The target is the ribonuclease E inhibitor RraB from Motilimonas.

Target sequence: MNMESIPKDADGMSLINLREHGSNLSKPMEIDFFVAVPNPEIGALLKPLIEPLGFECSLEQDEETSDWTLYCFILVIPAYATIIDIQKRLNDISNPYGAKSDGWGTFGNASLAGELFKADS

Starting nanobody (the binder, numbered sequentially along its chain): EVQLVESGGGLVQAGESLRLSCAASGSTSGIAKMGWYRQPPGKQREGVAAISINGRTTYAESVKGRFAISKANAKNTVYLQMNSLRPEDTAVYYCKVLKGSDPYWGQGTQVTVSS

In silico complex, binder last:
Amino acid sequence: MNMESIPKDADGMSLINLREHGSNLSKPMEIDFFVAVPNPEIGALLKPLIEPLGFECSLEQDEETSDWTLYCFILVIPAYATIIDIQKRLNDISNPYGAKSDGWGTFGNASLAGELFKADS
Amino acid sequence: EVQLVESGGGLVQAGESLRLSCAASGSTSGIAKMGWYRQPPGKQREGVAAISINGRTTYAESVKGRFAISKANAKNTVYLQMNSLRPEDTAVYYCKVLKGSDPYWGQGTQVTVSS
């Protein structure tokens, strides 16, 4: 058996739920990774450091909390290890600037074709 | 904490068009992505189209070239223009938004395409 066994932590349960709702975890999926930043200047600094790794980034302010988030979009095959590795890498880049990886989300890929920035690296 | 109001469904003939709307209200900060799923009779929900906070779009292969997703940021509203409708597009269409990592779903609107 090669592994359909996904760890049942928070990241693993998200992947299991995606599969149960029709997503194909063996195919590319657009995933939004979040980086919490202390201010927009740090967000603007981090964007050019992160984008060359294959992301498209968008710095946005939450209208209610005034918090800043750098949204990092990427097309990847969402293996559990890949999701964990990306979050670690975003932390490694971000932590020196007082920013941190703050989770991820996806619309899934149940029948979706990507018009993604996969060639932008 | 996010409320989604869908509109625009109905009964149409093959080849005709419909436009779906979904307005998000309540605690709408942090919405990263908006879009549509559909559930054909007797089948699982499947993705139709999505639009990201920066405007990038994705489409199901079966609707590419016929459907167009767009949004009005000031109104937290997403639209699905559905052209050249076919009987196989018959489904309940659900608005979906992602607020951070958390998905929110609308109640669904029926689209029925008769031959």
């Amino acid at each position: 058996m090669n592994m359909e066994s996904i760890p049942k932590d928070a990241d693993g349960m998200s992947l299991i739920n995606l599969r149960e709702h029709g997503s194909n975890l063996s195919k590319p999926m657009e995933i939004d990774f979040f980086v919490a930043v202390p201010n927009p200047e740090i967000g603007a600094l981090l964007k050019p450091l992160i984008e060359p790794l294959g992301f498209e980034c968008s710095l946005e302010q939450d209208e209610e909390t005034s918090d800043w988030t750098l949204y990092c979009f990427i097309l990847v095959i969402p293996a559990y290890a890949t999701i964990i590795d990306i979050q670690k890498r975003l932390n490694d880049i971000s932590n020196p600037y007082g920013a941190k990886s703050d989770g991820w989300g996806t619309f899934g890929n149940a029948s979706l074709a990507g018009e993604l920035f996969k060639a932008d690296s | 904490e996010v409320q989604l109001v869908e509109s625009g469904g109905g009964l149409v003939q093959a080849g005709e068009s419909l436009r779906l709307s979904c307005a998000a209200s309540g605690s709408t900060s942090g919405i990263a992505k908006m879009g549509w799923y559909r559930q054909p009779p007797g089948k699982q929900r499947e993705g139709v189209a999505a639009i990201s906070i920066n405007g990038r779009t994705t489409y199901a292969e079966s609707v590419k070239g016929r459907f167009a997703i767009s949004k009005a940021n000031a109104k937290n509203t997403v639209y699905l223009q559905m052209n050249s409708l076919r009987p196989e597009d018959t489904a309940v269409y659900y608005c979906k938004v992602l607020k951070g990592s958390d998905p929110y779903w609308g109640q669904g609107t029926q689209v029925t395409v008769s031959s």

All structures here are models, and every gain, loss or lack of change in binding is estimated by computation, not measured.

The first candidate is I53R/L98Y. In the starting template, binder I53 in CDR2 rests against target E60 and Y71, and L98 in CDR3 lies on target T106 and F107. The pair is predicted to be harmful. The complex cannot be modelled reliably, so there are no new contacts to read. Both mutations replace an aliphatic side chain with a larger, more polar one, and either could be responsible.

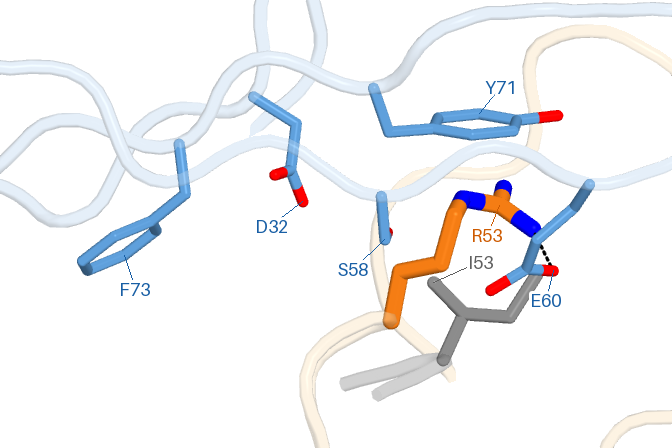
I53R near target E60, Y71 and F73, with the old side chain in gray, the new one in orange and target residues in blue. These views use one predicted model apiece and draw its polar contacts as dashes; only those that persist from model to model count as bonds in the text.

S101G removes a CDR3 hydroxyl at a position that hydrogen-bonds to the backbone of target W104. Predicted affinity decreases. The glycine only grazes target F34 and G105, and the binder shifts, losing the contact of its S29 with target E64 and the bond from its Y37 to the target F107 backbone. The serine probably helps anchor CDR3 to the strand containing W104.

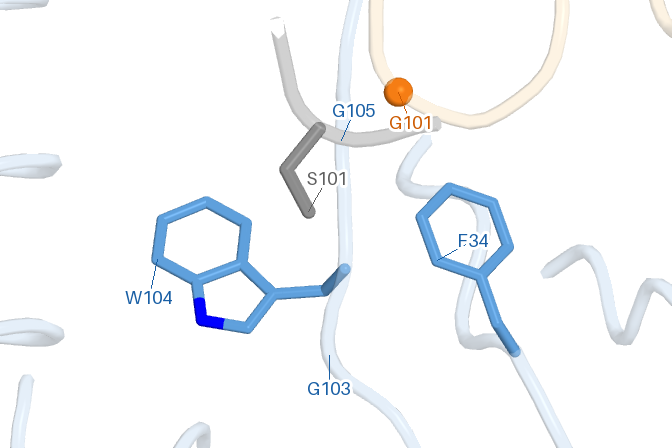
S101G beside target F34, W104 and G105.

G100R/D102N changes CDR3 at G100, which just reaches target F34, and at binder D102, which has no lasting target contact. Computed binding goes up, and this candidate becomes the template. R100 lies against target F34, hydrogen-bonds to T69, and forms a backbone hydrogen bond and a salt bridge with the target's own D102, although binder I53 leaves target Y71. The arginine is the likelier contributor, but N102, while still making no steady contact, may help by removing a negative charge near an acidic target.

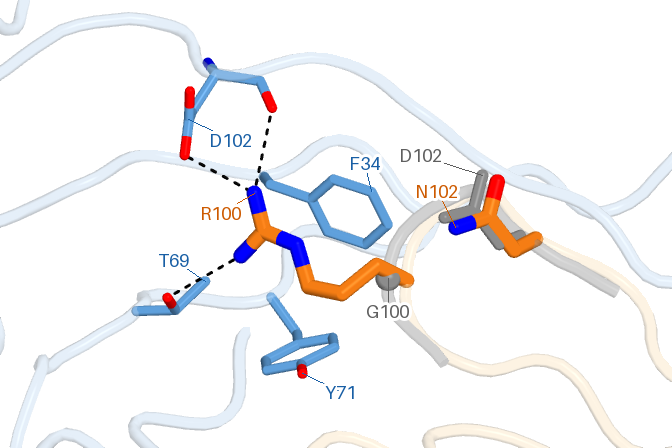
G100R/D102N with target F34, T69, Y71 and D102.

In S29M/L98F, the CDR1 serine being replaced hydrogen-bonds to target D62 and E64, and the leucine sits against target T106. Predicted affinity decreases sharply. The binder settles differently, with M29 against target T69 and F98 against T106 and F107. Hydrogen bonds from binder S27 to target E64, and from binder Y37 and K96 to the target F107 backbone, disappear. Methionine cannot reproduce the serine's polar contacts, which may explain part of the loss.

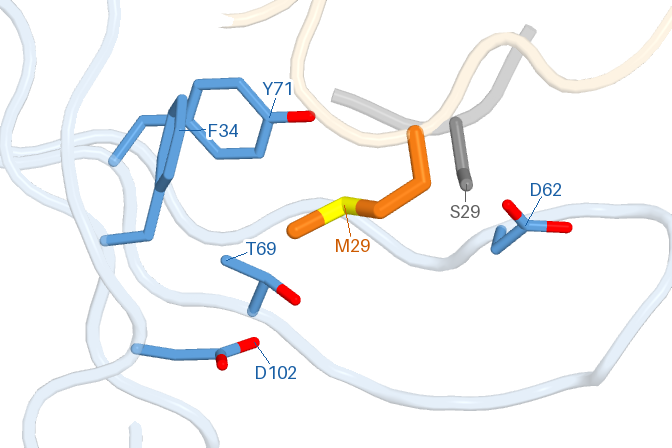
S29M near target D62, T69 and Y71, with the old binder superposed on the new pose.

T58A trims a CDR2 threonine that lightly contacts target E30, L112 and E115. The mutation is predicted to be helpful and is carried forward. A58 only brushes target F117, but the pose changes: binder I53 returns to target Y71, while binder Y37 leaves target F107 and binder S27 loses its bond to target E64. A smaller side chain may let the nanobody seat better beside the target helix.

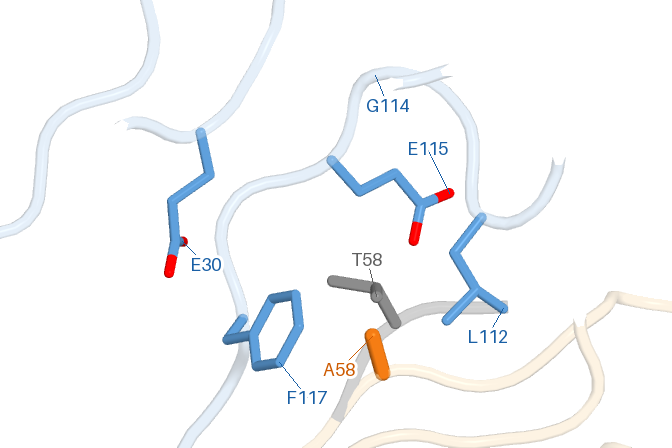
T58A among target E30, L112, E115 and F117.

G26K/R100W replaces a CDR1 glycine at the fringe of target E64 and the arginine that engages target F34 and D102. The combination is computed to be favorable and becomes the template. W100 keeps the F34 contact without the salt bridge, and K26 sits loosely near target D62 and E64. Elsewhere, binder K75 pairs with target E60, and binder S29 and L98 gain contact with target D62 and G105, respectively. Aromatic packing at F34 and a positive charge beside the acidic loop are both plausible benefits, and they are not tested separately.

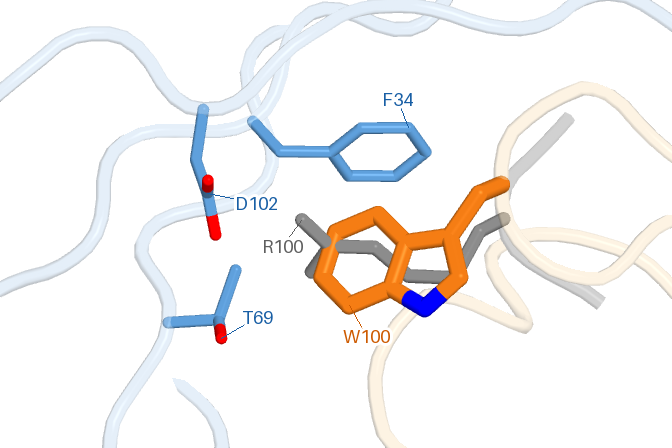
R100W with target F34, T69 and D102.

S27R/S29G exchanges two CDR1 serines that both hydrogen-bond to target D62, with the S27 backbone also bonding to target E64. Computed binding goes down steeply. R27 lies along E64 without forming a salt bridge, and G29 hardly reaches D62. The backbone bonds from binder T28 to target D62 and from binder G30 to target Y71 go too. The added charge apparently cannot make up for a disrupted hydrogen-bond network.

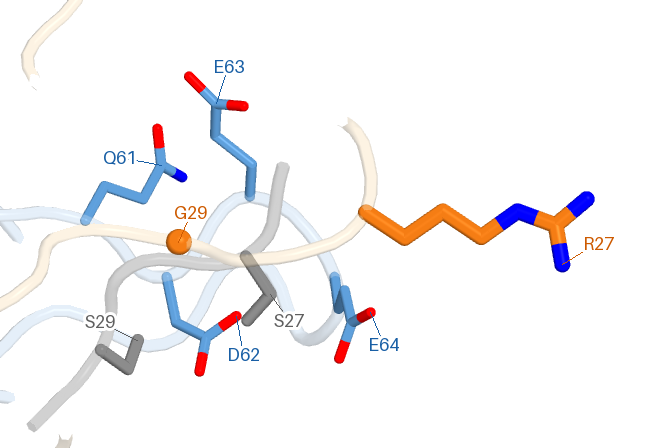
S27R/S29G beside target D62, E63 and E64, with the old binder overlaid on the new pose.

I31R alters a CDR1 isoleucine that has only marginal contact with target Y71. It is predicted to be very harmful, and no dependable binding pose emerges. The contacts do not explain this. The isoleucine may support the shape of CDR1 in a way that a long, charged side chain cannot.

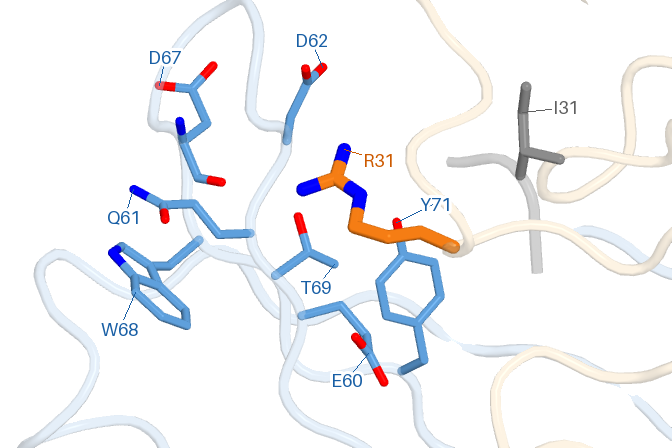
I31R near target E60, D62 and Y71, with the variant placed in the earlier design's pose.

Y59E/P103L pairs a mutation in CDR2, where Y59 skims target L116, with one in CDR3, where P103 has no persistent target contact. Predicted affinity increases, and both enter the template. E59 remains peripheral, whereas L103 rests on target F107. Binder K99 gains a salt bridge to target D62, and CDR1 trades bonds to D62 for a bond from S29 to the target E63 backbone. Extra hydrophobic cover on F107 is a reasonable explanation, though a contribution from E59 cannot be excluded.

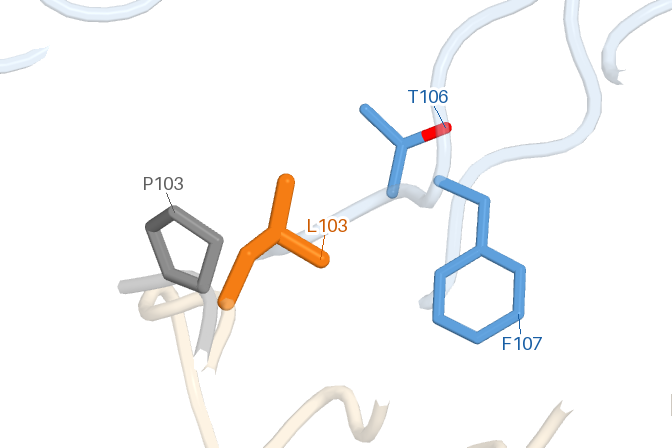
P103L next to target T106 and F107.

G35R puts a long side chain at the end of CDR1, where the glycine is only just within reach of target F107. The mutation is computed to be strongly unfavorable. R35 does form a salt bridge with target E30 and lies against F107, but binder S29 loses target E63 and binder A32 loses target Y71. The arginine probably crowds a spot that has little room to spare.

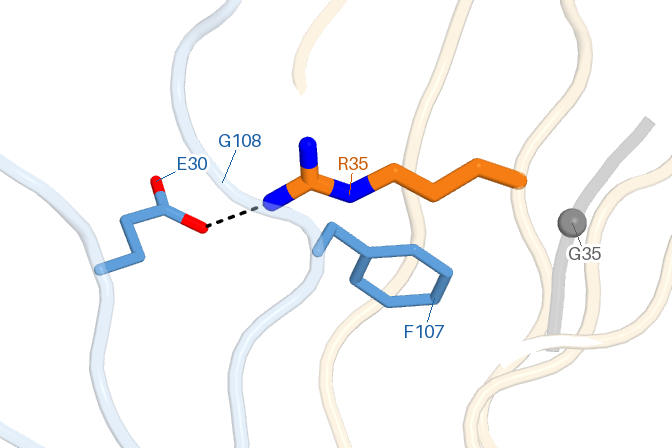
G35R with target E30, F107 and G108.

S29N/A32I enlarges two CDR1 residues: S29, bonded to the target E63 backbone, and A32, which sits against target Y71. Computed binding goes down by a wide margin. N29 hydrogen-bonds to target D62, and I32 spreads over target D32, F34, Y71 and F73, while the salt bridge from binder K99 to target D62 breaks. The broader contact may come at the cost of pressing a nonpolar group against the charged D32, but the two mutations cannot be told apart here.

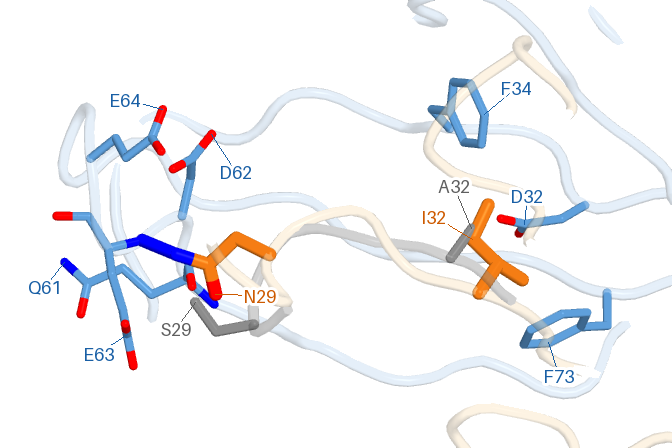
S29N/A32I with target D32, F34, D62, E63 and F73.

G30E/S101P replaces a CDR1 glycine lying loosely by target D62 and Y71, along with the serine bonded to the target W104 backbone. A large decrease in affinity is predicted, and the binder's placement becomes uncertain. Glutamate would bring negative charge toward target D62, and proline can donate no hydrogen bond, so either might be at fault.

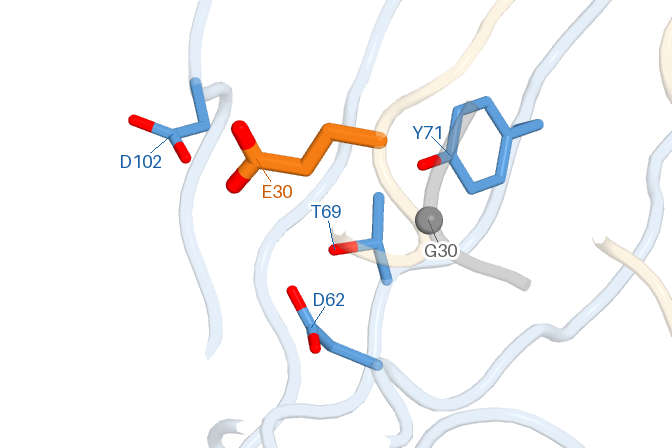
G30E near target D62, T69, Y71 and D102.

G30K/L98F gives the same glycine a positive charge and changes the leucine that covers target G105, T106 and F107. This pair is predicted to be highly harmful, again without a trustworthy pose. Since both charges at binder position 30 appear in poorer candidates, the position may need glycine's size or flexibility. Each comes with another suspect mutation, however, so this is tentative.

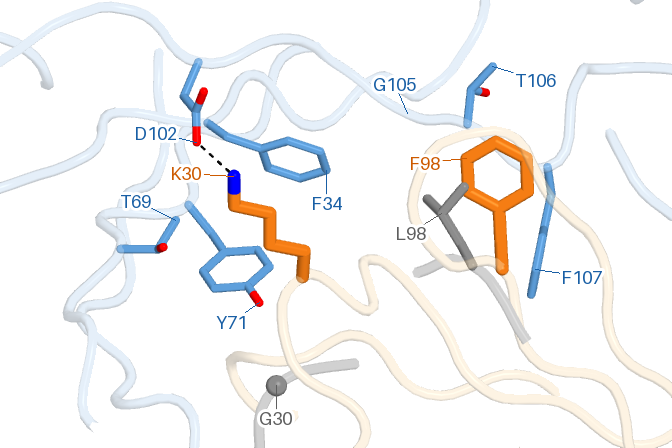
G30K/L98F with target F34, Y71, T106 and F107.

L98Y on its own changes only the leucine lying across target G105, T106 and F107. Predicted affinity decreases. The tyrosine touches the same residues, but CDR1 moves from target E63 back to D62, and binder K99 loses its salt bridge to D62. The ring reaches nothing new and may fit less snugly than leucine, which would agree with the earlier candidates carrying an aromatic residue here.

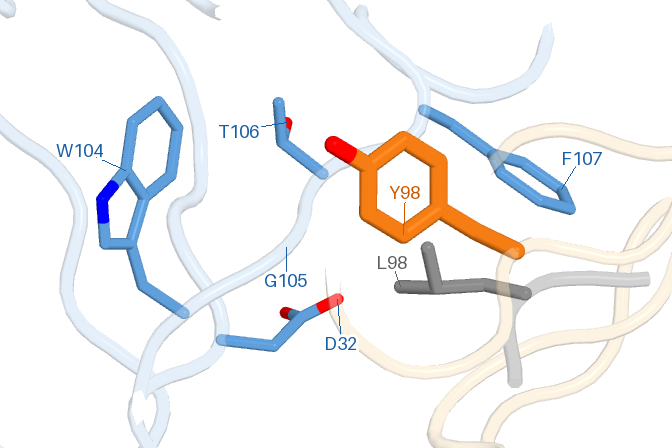
L98Y beside target W104, G105, T106 and F107.

N54R/S101D replaces a CDR2 asparagine that hydrogen-bonds to target E56 and touches F73, plus the serine bonded to target W104. The result is computed to be very unfavorable. R54 forms a salt bridge with target D32, but binder K33 loses its own bridge to that residue, and binder K99 loses target D62. D101 no longer bonds to the W104 backbone. The arginine seems to take over an existing interaction, and the lost anchor echoes S101G.

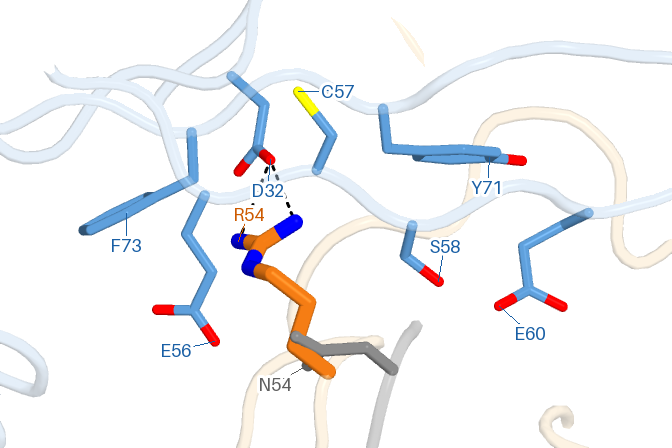
N54R among target D32, E56, S58 and F73.

I53L/L103V makes conservative swaps at I53, on target E60 and Y71, and at L103, on target F107. Computed binding goes down. L53 retains its neighbors and adds target F73, whereas V103 loses F107 and only grazes target T106. The bridge from binder K99 to target D62 also opens. Valine may simply be too short, although the changed branching at position 53 could matter too.

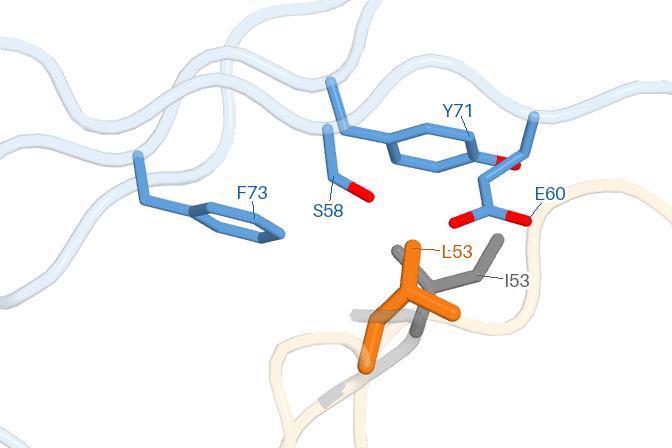
I53L with target S58, E60, Y71 and F73.

S29R/E59L changes the serine bonded to the target E63 backbone and the glutamate at the edge of target L116. The pair is predicted to be harmful. R29 makes salt bridges with target D67 and D102, while L59 stays as peripheral as the glutamate. In exchange, binder K99 loses target D62, binder W100 loses target T69, and binder S101 loses its bond to target W104. The arginine appears to gain its partners at the expense of CDR3.

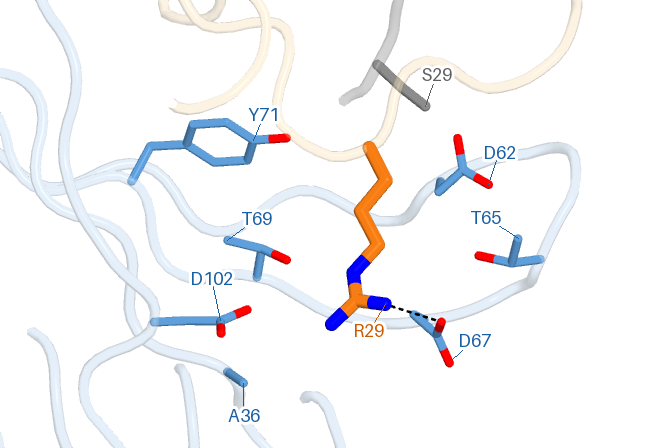
S29R near target D62, D67 and D102, with the old binder aligned to the new pose.

A32Y/L98M replaces the alanine against target Y71 and the leucine over target G105, T106 and F107. Predicted affinity decreases greatly. Y32 contacts target D32, F34 and Y71, and M98 keeps the leucine's neighbors, but binder S29 loses target E63 and binder K99 loses target D62. As with A32I, bulk at position 32 may push the loops out of place, though the more flexible methionine could share the blame.

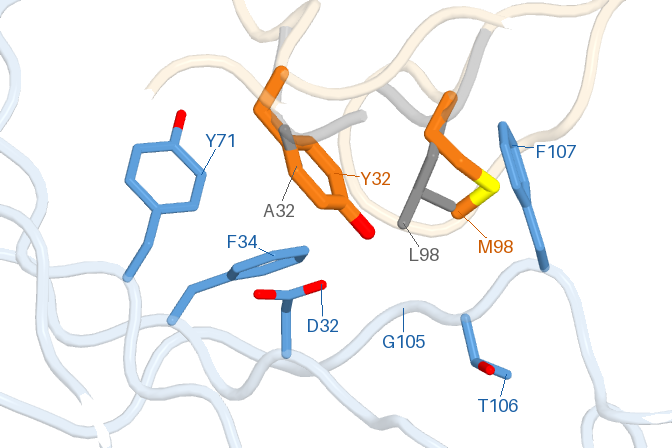
A32Y/L98M with target D32, F34, Y71, T106 and F107.

L103F puts an aromatic ring in place of the leucine resting on target F107. It is computed to be unfavorable. F103 touches both target T106 and F107, yet binder K99 loses its salt bridge and CDR1 moves from target E63 to D62. Taken with the valine candidate, this suggests that leucine is about the right size.

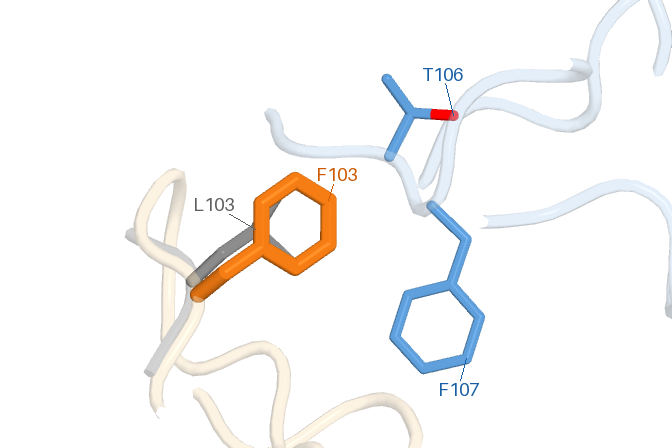
L103F against target T106 and F107.

The best design overall is the template established by Y59E/P103L. It differs from the start by G26K/T58A/Y59E/G100W/D102N/P103L, has a confidently modelled interface, and is predicted to bind far more strongly.

Final sequence: EVQLVESGGGLVQAGESLRLSCAASKSTSGIAKMGWYRQPPGKQREGVAAISINGRTAEAESVKGRFAISKANAKNTVYLQMNSLRPEDTAVYYCKVLKWSNLYWGQGTQVTVSS

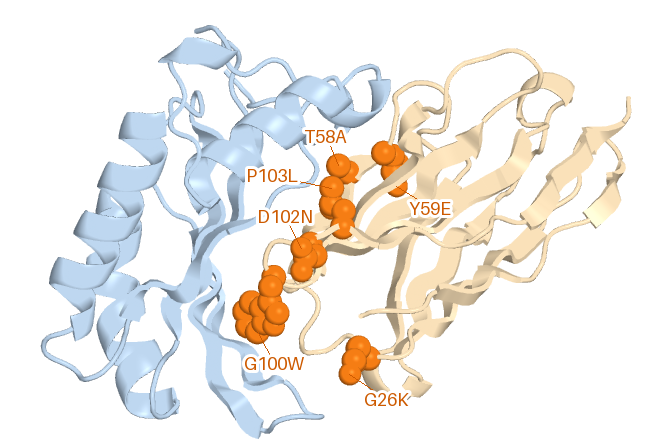
The final complex, with the target in pale blue, the binder in pale orange and side chains that differ from the start as orange spheres.

The predictions favor a binder that covers this target's aromatic residues with closely fitting side chains. Target F107 is met by leucines at binder positions 98 and 103, together with K33 and K96. Target F34 takes a large residue at binder position 100, tryptophan in the best design, and target Y71 is met by binder A32 and I53. Small residues suit the target helix, where binder A50 and A58 lie against F117 and L116, respectively.

The target's acidic residues are best served by well-placed lysines and arginines and by short hydrogen-bond donors. In the final model, binder K33 pairs with target E30 and D32, binder R56 with target E30, binder K99 with target D62, and binder K26 with target E64. Binder N54 bonds to target E56, and the serines at binder positions 29 and 101 hold the target backbone at E63 and W104.

The predictions argue against aromatic rings at binder positions 98 and 103, against removing S101, and against arginine at 31 or 35. Replacing S29 or enlarging G30 or A32 also looks risky, although those mutations appear only in pairs. A new salt bridge or a broader contact is not enough in itself: in these models, such gains repeatedly accompany weaker computed binding when existing contacts of CDR1 or CDR3 are lost.